Target, a bacterial CoA-transferase: MVAERKERIVSIEEAVSVIKDGDVVGLSGSVLFNQPAALARAVIQKGVKDLTLVMLTGGLVSDMLIGAGCVRKVVSTYMGIQDYAPICPNFQRAYMEGKIAYWECDFQHFHCTIKGAQWGMPYLLTKAGIGTDICRINPDLEEVEVDGTKWIKVPPTPIDVSLIYASKVDPYGNCIYEGSVFAEFILANATKRAIIVQAEEIVPNEYMRRDPRVVILGGPTRADYVVDVPYGAHPDEGPKYYAHDSEHVKEYVKAAKSPETFKEYLDKYVYGCKTQAEYLEAIGGITRLLTLRQSMI

Starting minibinder: MLEPFSSFQKRFENFFKRAKDVREGGLSREEKMRYVRENREEFREFFDNMHGEPLSDRLFRRDLRYFIRRRILR

This is the structural model for those sequences.
């Protein structure tokens, strides 16, 4: 006999309603894929402010949140859009103007700061960064000596809410990924208040049990809220579903070169779109979506 | 724009730049795949560090195949 299950599918508005000003928010994915773009657009529409964003690598989605004025601090190893923009343009402007803090780290420091939070540690130790300028650039990273050996002390970063992309999600919050995964698991494990997952598709729980691939989020780290958002990573890639939209990324980068042109971008693609369906029409509708699906390998 | 950030940010920038140069440098498919094979240990180190632990050969090959399709052969 199966115990009573709790279904977690909600509207995108309900899902983002739990995010508050000043929250520490984890963002899944890598530069151009697995990004929770639809959730981020909803966060912008809600008008949340003073967020600390935490992601293994930043990209367009985090840059959009910064350009919309939602962010005061970024915790990341990289803030760029690959060869489209070596540095995220809204991030760069905000940082150079002193409007946003950058808690810059290497991969090992990122893993330490998140796992330290998950484990309730006052800090974790790593040798990564010894002999570099990282402790000067990020003074929260302190060089210490323990029994004659140099280490870098890495403080924990607790996460309030995580926004996580997934390929397939069942009604109970179990997730499968069609492509590579990176920080989704460690972000979810360190999240204190709510794990919000946007799904390319909702599948029956029975599908999860038959799929031999690893269920990445499930059990104690299953989603608290699930939203059904096809093409929800756009303009970034949804692996096996659609390619990233290179033309939209170029449009984004051009718009992000000034606050005035970026306001026009937000007006068109965020504030002017009340639903994911309206967003998908604004980017070119079914013709564009079919092109992106056909470009997927 | 000037260099406002650490060597770690530049590590990513350089990694993607090299991939772009290989993709767009007029190389044949075989020449592009030769680049991948000759730099396999660098890719392994990069993906292992991104994941925070050594990947199994299966997961590494999955990640490498995805990168090749998206960044080398595109």
């Amino acid at each position: 006999m199966v115990a009573e299950r709790k279904e977690r599918i909600v509207s995108i508005e309900e899902a983002v309603s739990v995010i508050k000003d000043g929250d520490v928010v984890g963002l899944s994915g890598s530069v151009l894929f697995n990004q929770p773009a639809a959730l981020a657009r909803a966060v912008i529409q809600k008008g949340v402010k003073d967020l600390t964003l935490v992601m293994l690598t930043g990209g367009l989605v985090s840059d959009m949140l910064i350009g919309a004025g939602c962010v005061r601090k970024v915790v990341s190893t990289y803030m760029g859009i690959q060869d489209y923009a070596p540095i995220c343009p809204n991030f760069q402007r905000a940082y150079m103007e002193g409007k946003i803090a950058y808690w810059e780290c290497d991969f090992q420091h990122f893993h330490c700061t998140i796992k330290g939070a998950q484990w309730g540690m006052p800090y974790l130790l790593t040798k990564a960064g010894i002999g570099t300028d990282i402790c000067r650039i990020n003074p929260d990273l302190e060089e210490v000596e323990v029994d004659g050996t140099k280490w870098i002390k890495v403080p924990p970063t607790p996460i309030d809410v995580s926004l996580i992309y997934a390929s397939k999600v069942d009604p109970y919050g179990n997730c499968i990924y069609e492509g590579s995964v990176f920080a989704e698991f460690i972000l979810a494990n360190a999240t204190k208040r709510a794990i919000i997952v946007q799904a390319e598709e909702i599948v029956p729980n029975e599908y999860m049990r038959r799929d031999p691939r690893v269920v990445i989020l499930g059990g104690p780290t299953r989603a608290d809220y699930v939203v059904d958002v096809p093409y929800g990573a756009h303009p970034d890639e949804g692996p096996k579903y659609y390619a990233h939209d290179s033309e939209h990324v170029k449009e984004y980068v051009k718009a992000a070169k000034s606050p005035e042109t970026f306001k026009e971008y937000l007006d068109k693609y965020v504030y002017g779109c009340k639903t994911q369906a309206e967003y998908l029409e604004a980017i070119g509708g079914i013709t564009r979506l079919l092109t992106l699906r056909q470009s997927m390998i | 724009m000037l260099e406002p950030f650490s060597s770690f940010q530049k590590r990513f920038e350089n990694f993607f730049k090299r991939a772009k140069d290989v993709r767009e440098g007029g190389l044949s498919r075989e020449e592009k795949m030769r680049y991948v094979r000759e730099n396999r240990e660098e890719f392994r180190e990069f993906f292992d560090n991104m994941h925070g632990e050594p990947l199994s050969d299966r997961l590494f090959r999955r990640d490498l195949r995805y990168f090749i399709r998206r960044r080398i052969l595109r």

All structures here are computer models, and the binding effects are predicted from them, not measured.

## Variant 1

If the binder undergoes F to N at position 8, R to S at 11, R to Q at 23 and F to W at 46, its complex is predicted to form about as readily. Positions 11 and 23 lose salt bridges to target D106 and D83. New interactions may compensate, including a bridge from binder K20 to target D83. The starting design is retained.

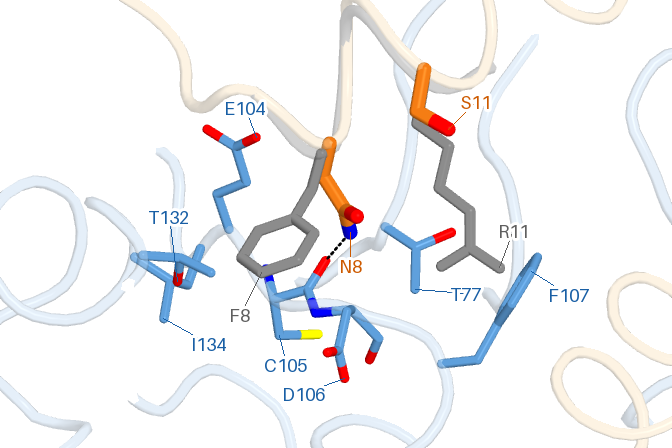
F to N at position 8 and R to S at 11, with old side chains gray, new ones orange and target residues, including C105 and D106, blue. Only one of the repeated predictions is pictured each time, with dashes for its possible hydrogen bonds; some don't hold up in repeat predictions, and the text doesn't count them.

## Variant 2

For M to L at position 1, the predicted change in binding is negligible. Neither side chain holds steadily to the target, and the mutation is dropped.

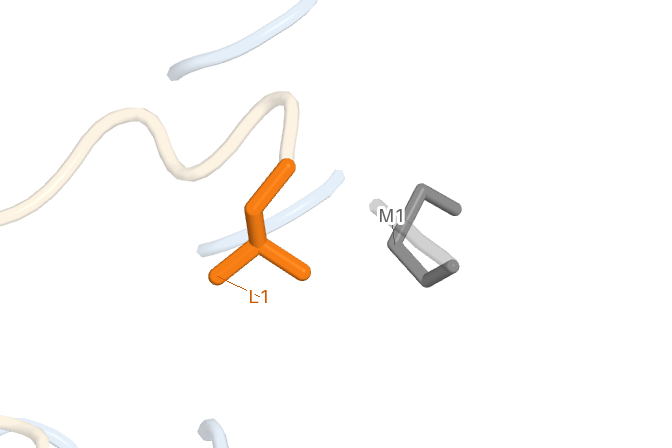
M to L at position 1, with the old binder overlaid on the new pose and no target residue nearby.

## Variant 3

N to G at position 49 improves predicted binding. Asparagine rests against target F107, whereas glycine only grazes it, and binder S7 gains hydrogen bonds to target D133. Removing the side chain may let the binder settle more comfortably. This becomes the best design so far.

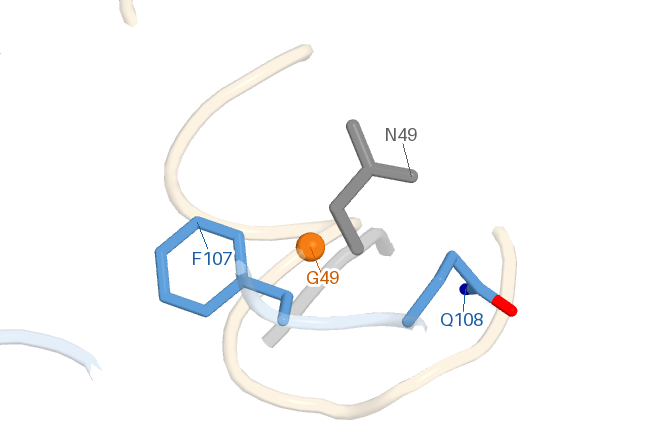
N to G at position 49, beside target F107 and Q108.

## Variant 4

With P to N at position 4 and G to S at 49, the complex is expected to form less readily. Position 4 loses its contact with target M96, while serine puts a side chain back against target F107. Either could be responsible, and neither is kept.

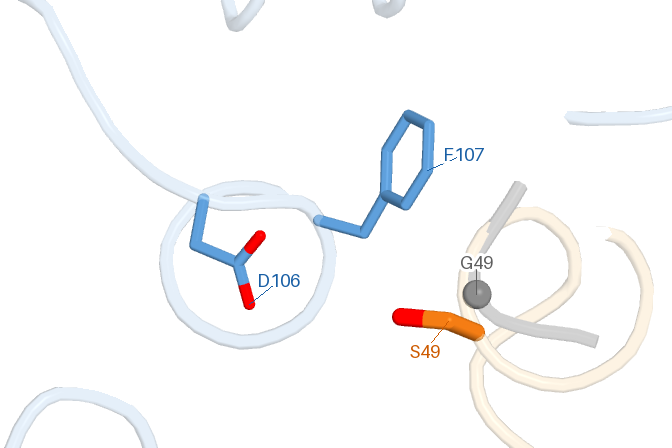
G to S at position 49, beside target D106 and F107.

## Variant 5

The computed effect of M to V at position 1 and R to W at 71 is minimal. Position 71 exchanges a hydrogen bond to target Q82 and a salt bridge to target D83 for broader packing, apparently an even trade. Both mutations are set aside.

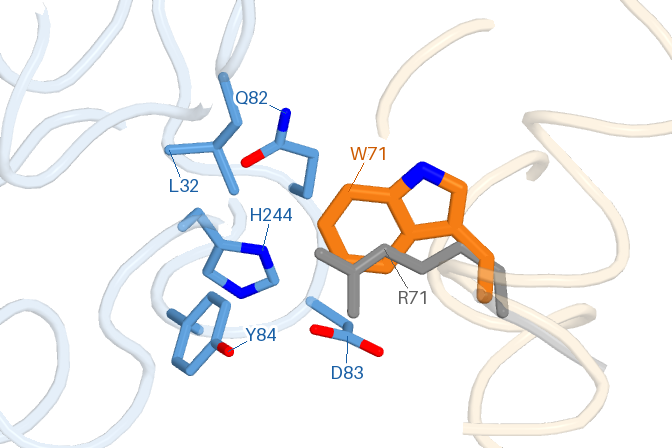
R to W at position 71, among target L32, Q82, D83 and Y84.

## Variant 6

M to D at position 1 with G to S at 49 weakens predicted binding. Binder D1 makes no stable contact and S49 only brushes the target, so their contacts explain little. Both variants with S49 fare worse, hinting that glycine suits this spot, although neither isolates it. The pair is discarded.

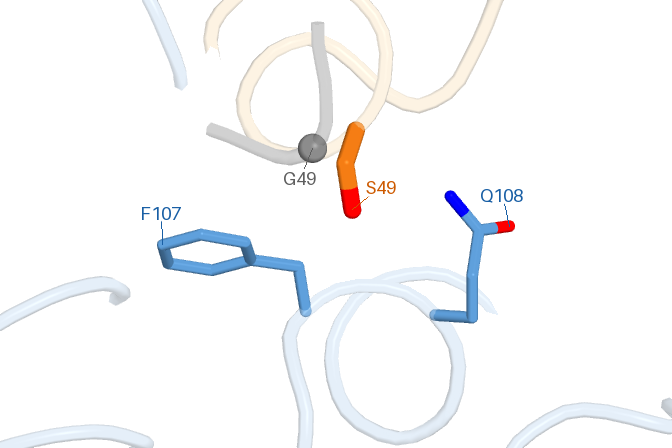
G to S at position 49, near target F107 and Q108.

## Variant 7

If the binder takes P to F at position 4, E to L at 13, R to H at 23 and D to Y at 63, the modelled complex forms less readily. Position 23 loses its salt bridge to target D83, and binder Q9 loses hydrogen bonds to target M79 and E104. New packing by binder Y63 may not repay these losses, and the set is dropped.

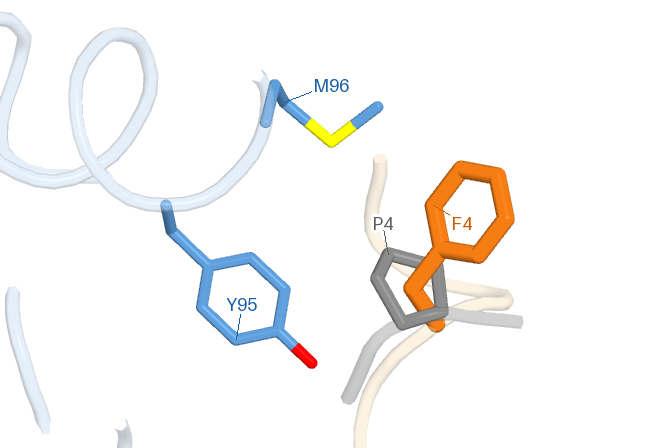
P to F at position 4, beside target Y95 and M96.

## Variant 8

For F to R at position 5 and S to Q at 7, the prediction is essentially no change. Arginine gives up phenylalanine's contacts with target F91, Y95 and Y102, while position 7 trades hydrogen bonds to target D133 for contact with target T132. Why this costs so little is unclear. Neither is adopted.

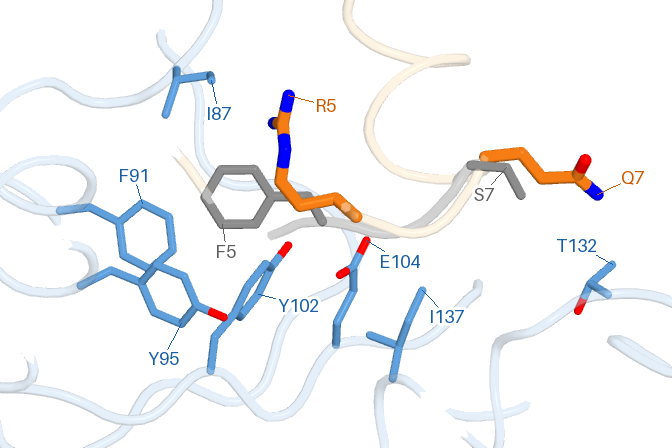
F to R at position 5 and S to Q at 7, with target I87, F91, Y95, Y102 and T132.

## Variant 9

L to K at position 73 has little effect on predicted binding. Neither residue in this terminal loop engages the target persistently, and leucine stays.

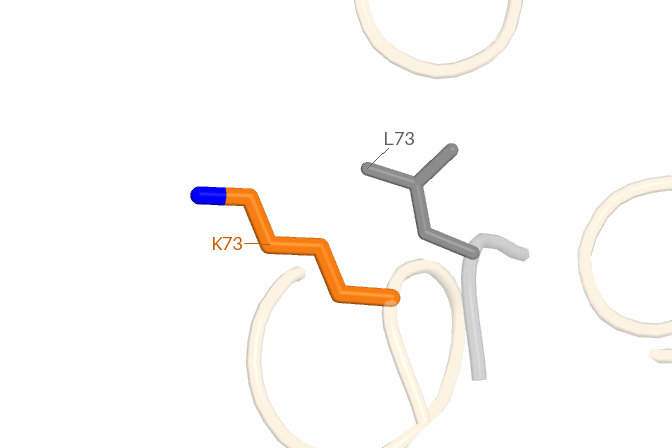
L to K at position 73, with no target residue close enough to show.

## Variant 10

After F to D at position 46, Y to R at 66, R to M at 71 and R to A at 74, the complex is predicted to form less readily. Aspartate largely abandons target F107, an aromatic ring poorly matched to a carboxylate. Methionine cannot reproduce arginine's polar bonds to target Q82 and D83. Both losses may contribute, and nothing carries forward.

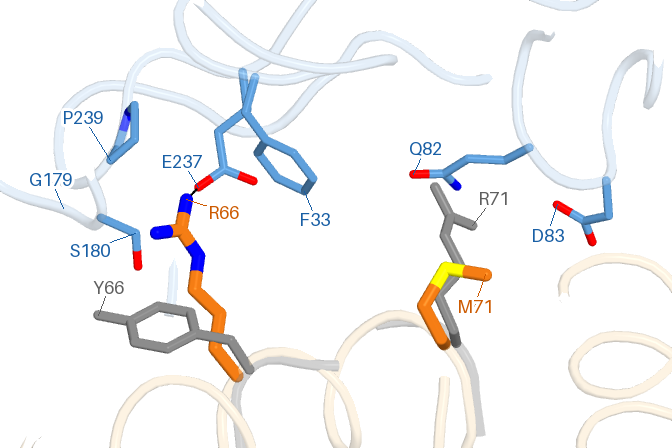
R to M at position 71 and Y to R at 66, with target F33, Q82 and D83.

## Variant 11

The predicted change for F to M at position 5, S to H at 6, Q to K at 9 and F to L at 16 is a large decrease in binding. The original residues cover target Y78, F91, Y95 and Y102 and hydrogen-bond to target E104. The variant cannot be placed reliably, so its contacts are unknown. It may disturb too many anchors at once, and it is discarded.

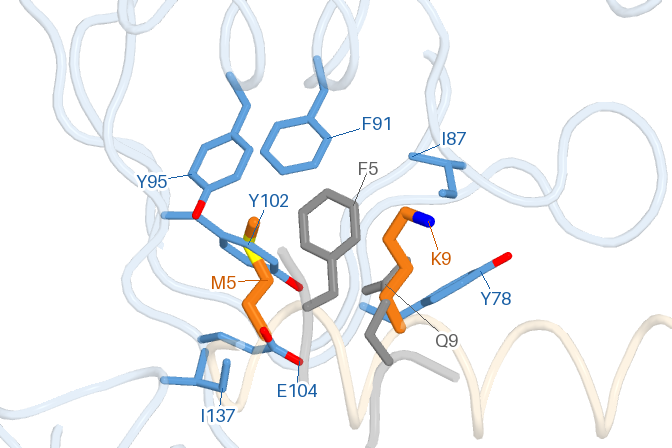
F to M at position 5 and Q to K at 9, overlaid on the earlier pose near target Y78, F91, Y102 and E104.

## Variant 12

F to H at position 8 leaves predicted binding about the same. The ring keeps target D106 but exchanges target T132 and I134 for T77 and F107, apparently a comparable seat. Phenylalanine remains.

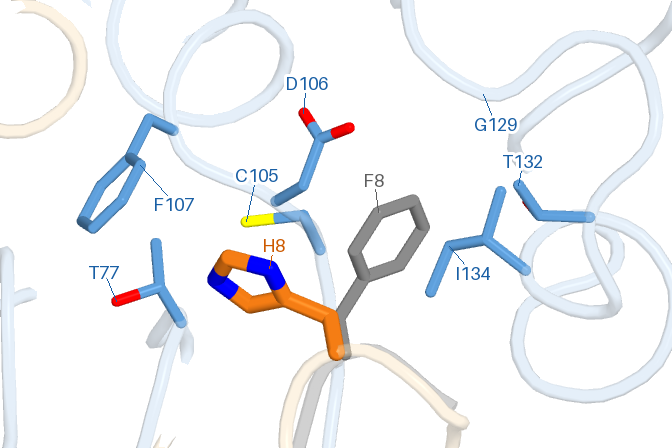
F to H at position 8, among target T77, D106, F107, T132 and I134.

## Variant 13

If the binder undergoes P to H at position 4, Q to F at 9, E to M at 13 and D to N at 63, its complex is expected to form more readily. Binder F9 replaces glutamine's hydrogen bonds with packing against target M79, Y102 and E104. Binder M13 removes a charge beside nonpolar target P86 and I87 and reaches target Y78. Binder H4 adds target Y95, while position 63 keeps its hydrogen bond to target S180.

A better hydrophobic match is plausible, but no single mutation can take the credit. Together they give the new best design so far.

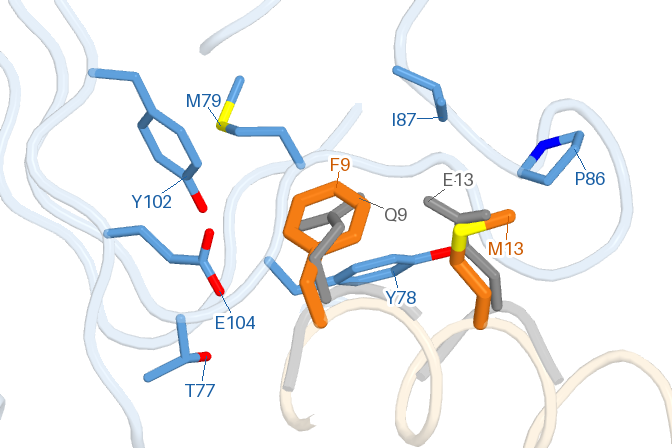
Q to F at position 9 and E to M at 13, with target Y78, M79, P86, I87 and Y102.

## Variant 14

For S to T at position 6, K to Y at 20, F to I at 47 and M to F at 50, the computed change is a decrease in binding. Position 50 still meets target L56, F107 and F182 but loses its backbone hydrogen bond to target H111. Binder S7 also loses its bonds to target D133. The rigid ring may fit less well than flexible methionine, though the other mutations could matter equally. All are dropped.

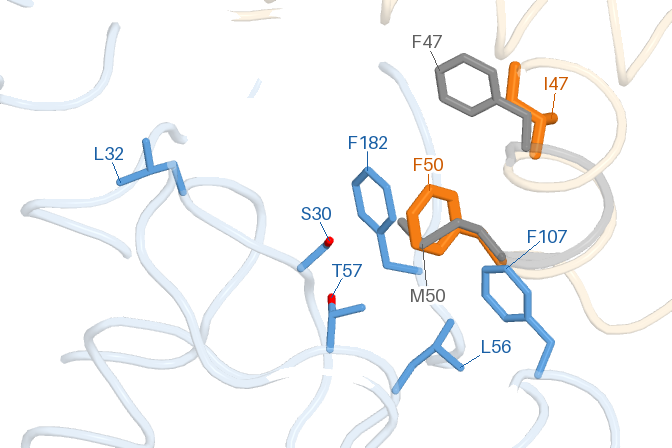
M to F at position 50 and F to I at 47, near target L32, L56, F107 and F182.

## Variant 15

M to P at position 1 has no appreciable effect on predicted binding. Methionine now lies against target I87, Q92 and M96, whereas proline only skims that patch, suggesting these contacts add little. Methionine is retained.

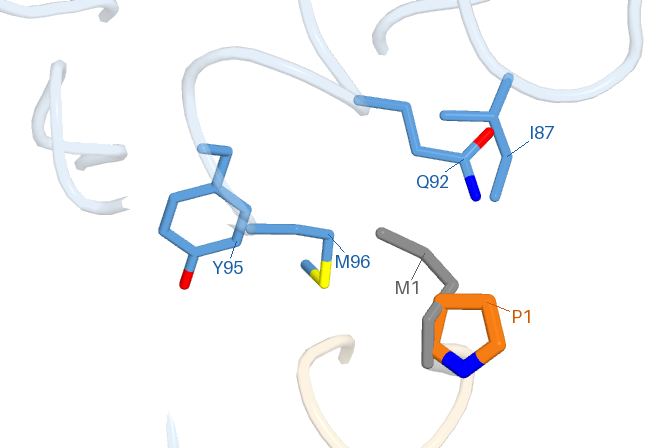
M to P at position 1, near target I87, Q92 and M96.

## Variant 16

With F to H at position 8 and F to V at 12, the complex is predicted to form more readily. Binder V12 keeps target Y78 and F107 but releases target T57. Binder H8 moves toward target T77 and F107, as in variant 12, and now also hydrogen-bonds to the backbone of target T77.

The two positions are one helical turn apart, so the smaller valine may make room for histidine. Valine is never tested alone, however, and the background has changed since variant 12. Both mutations are kept.

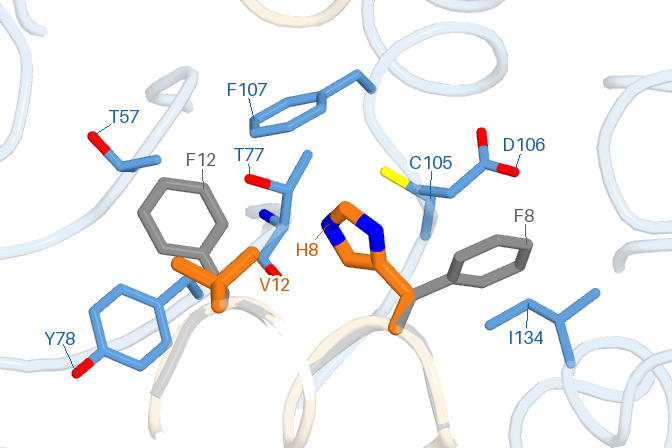
F to H at position 8 and F to V at 12, with target T57, T77, Y78 and F107.

## What the target favors

Variant 16 is the best design overall, with far better predicted binding than the start and a confidently modelled interface.

Its sequence is: MLEHFSSHFKRVMNFFKRAKDVREGGLSREEKMRYVRENREEFREFFDGMHGEPLSDRLFRRNLRYFIRRRILR

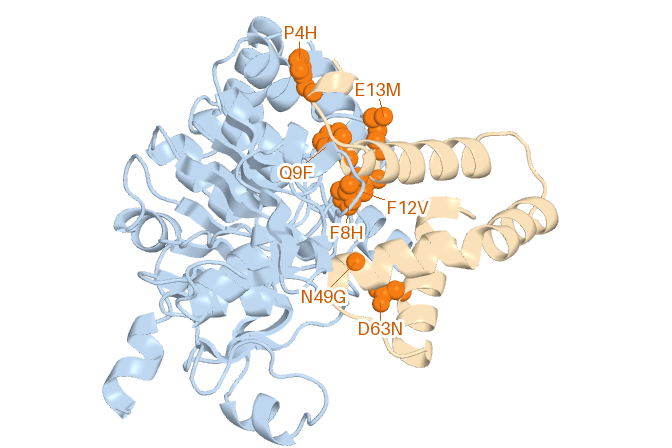
The final complex, with the target pale blue, the binder pale orange and side chains that differ from the start as orange spheres.

The predictions favor a largely nonpolar face on the binder's first helix, with F9, V12, M13 and F16 gathered around target Y78, and a hydrogen-bonding H8 beside the small V12. Binder S6 and S7 supply polar anchors to target E104 and D133. On the second helix, they favor glycine at 49, an aromatic residue at 46 against target F107, and methionine at 50 against target L56 and F182. The third helix contributes polar partners: binder N63, R70 and R71 meet target S180, E237 and Q82, respectively.

Binder positions 1 and 73 appear tolerant. The changes to avoid, all inferred from combined mutations, are serine at 49, aspartate at 46, phenylalanine at 50 and, above all, replacing the anchors at 5, 6, 9 and 16 together.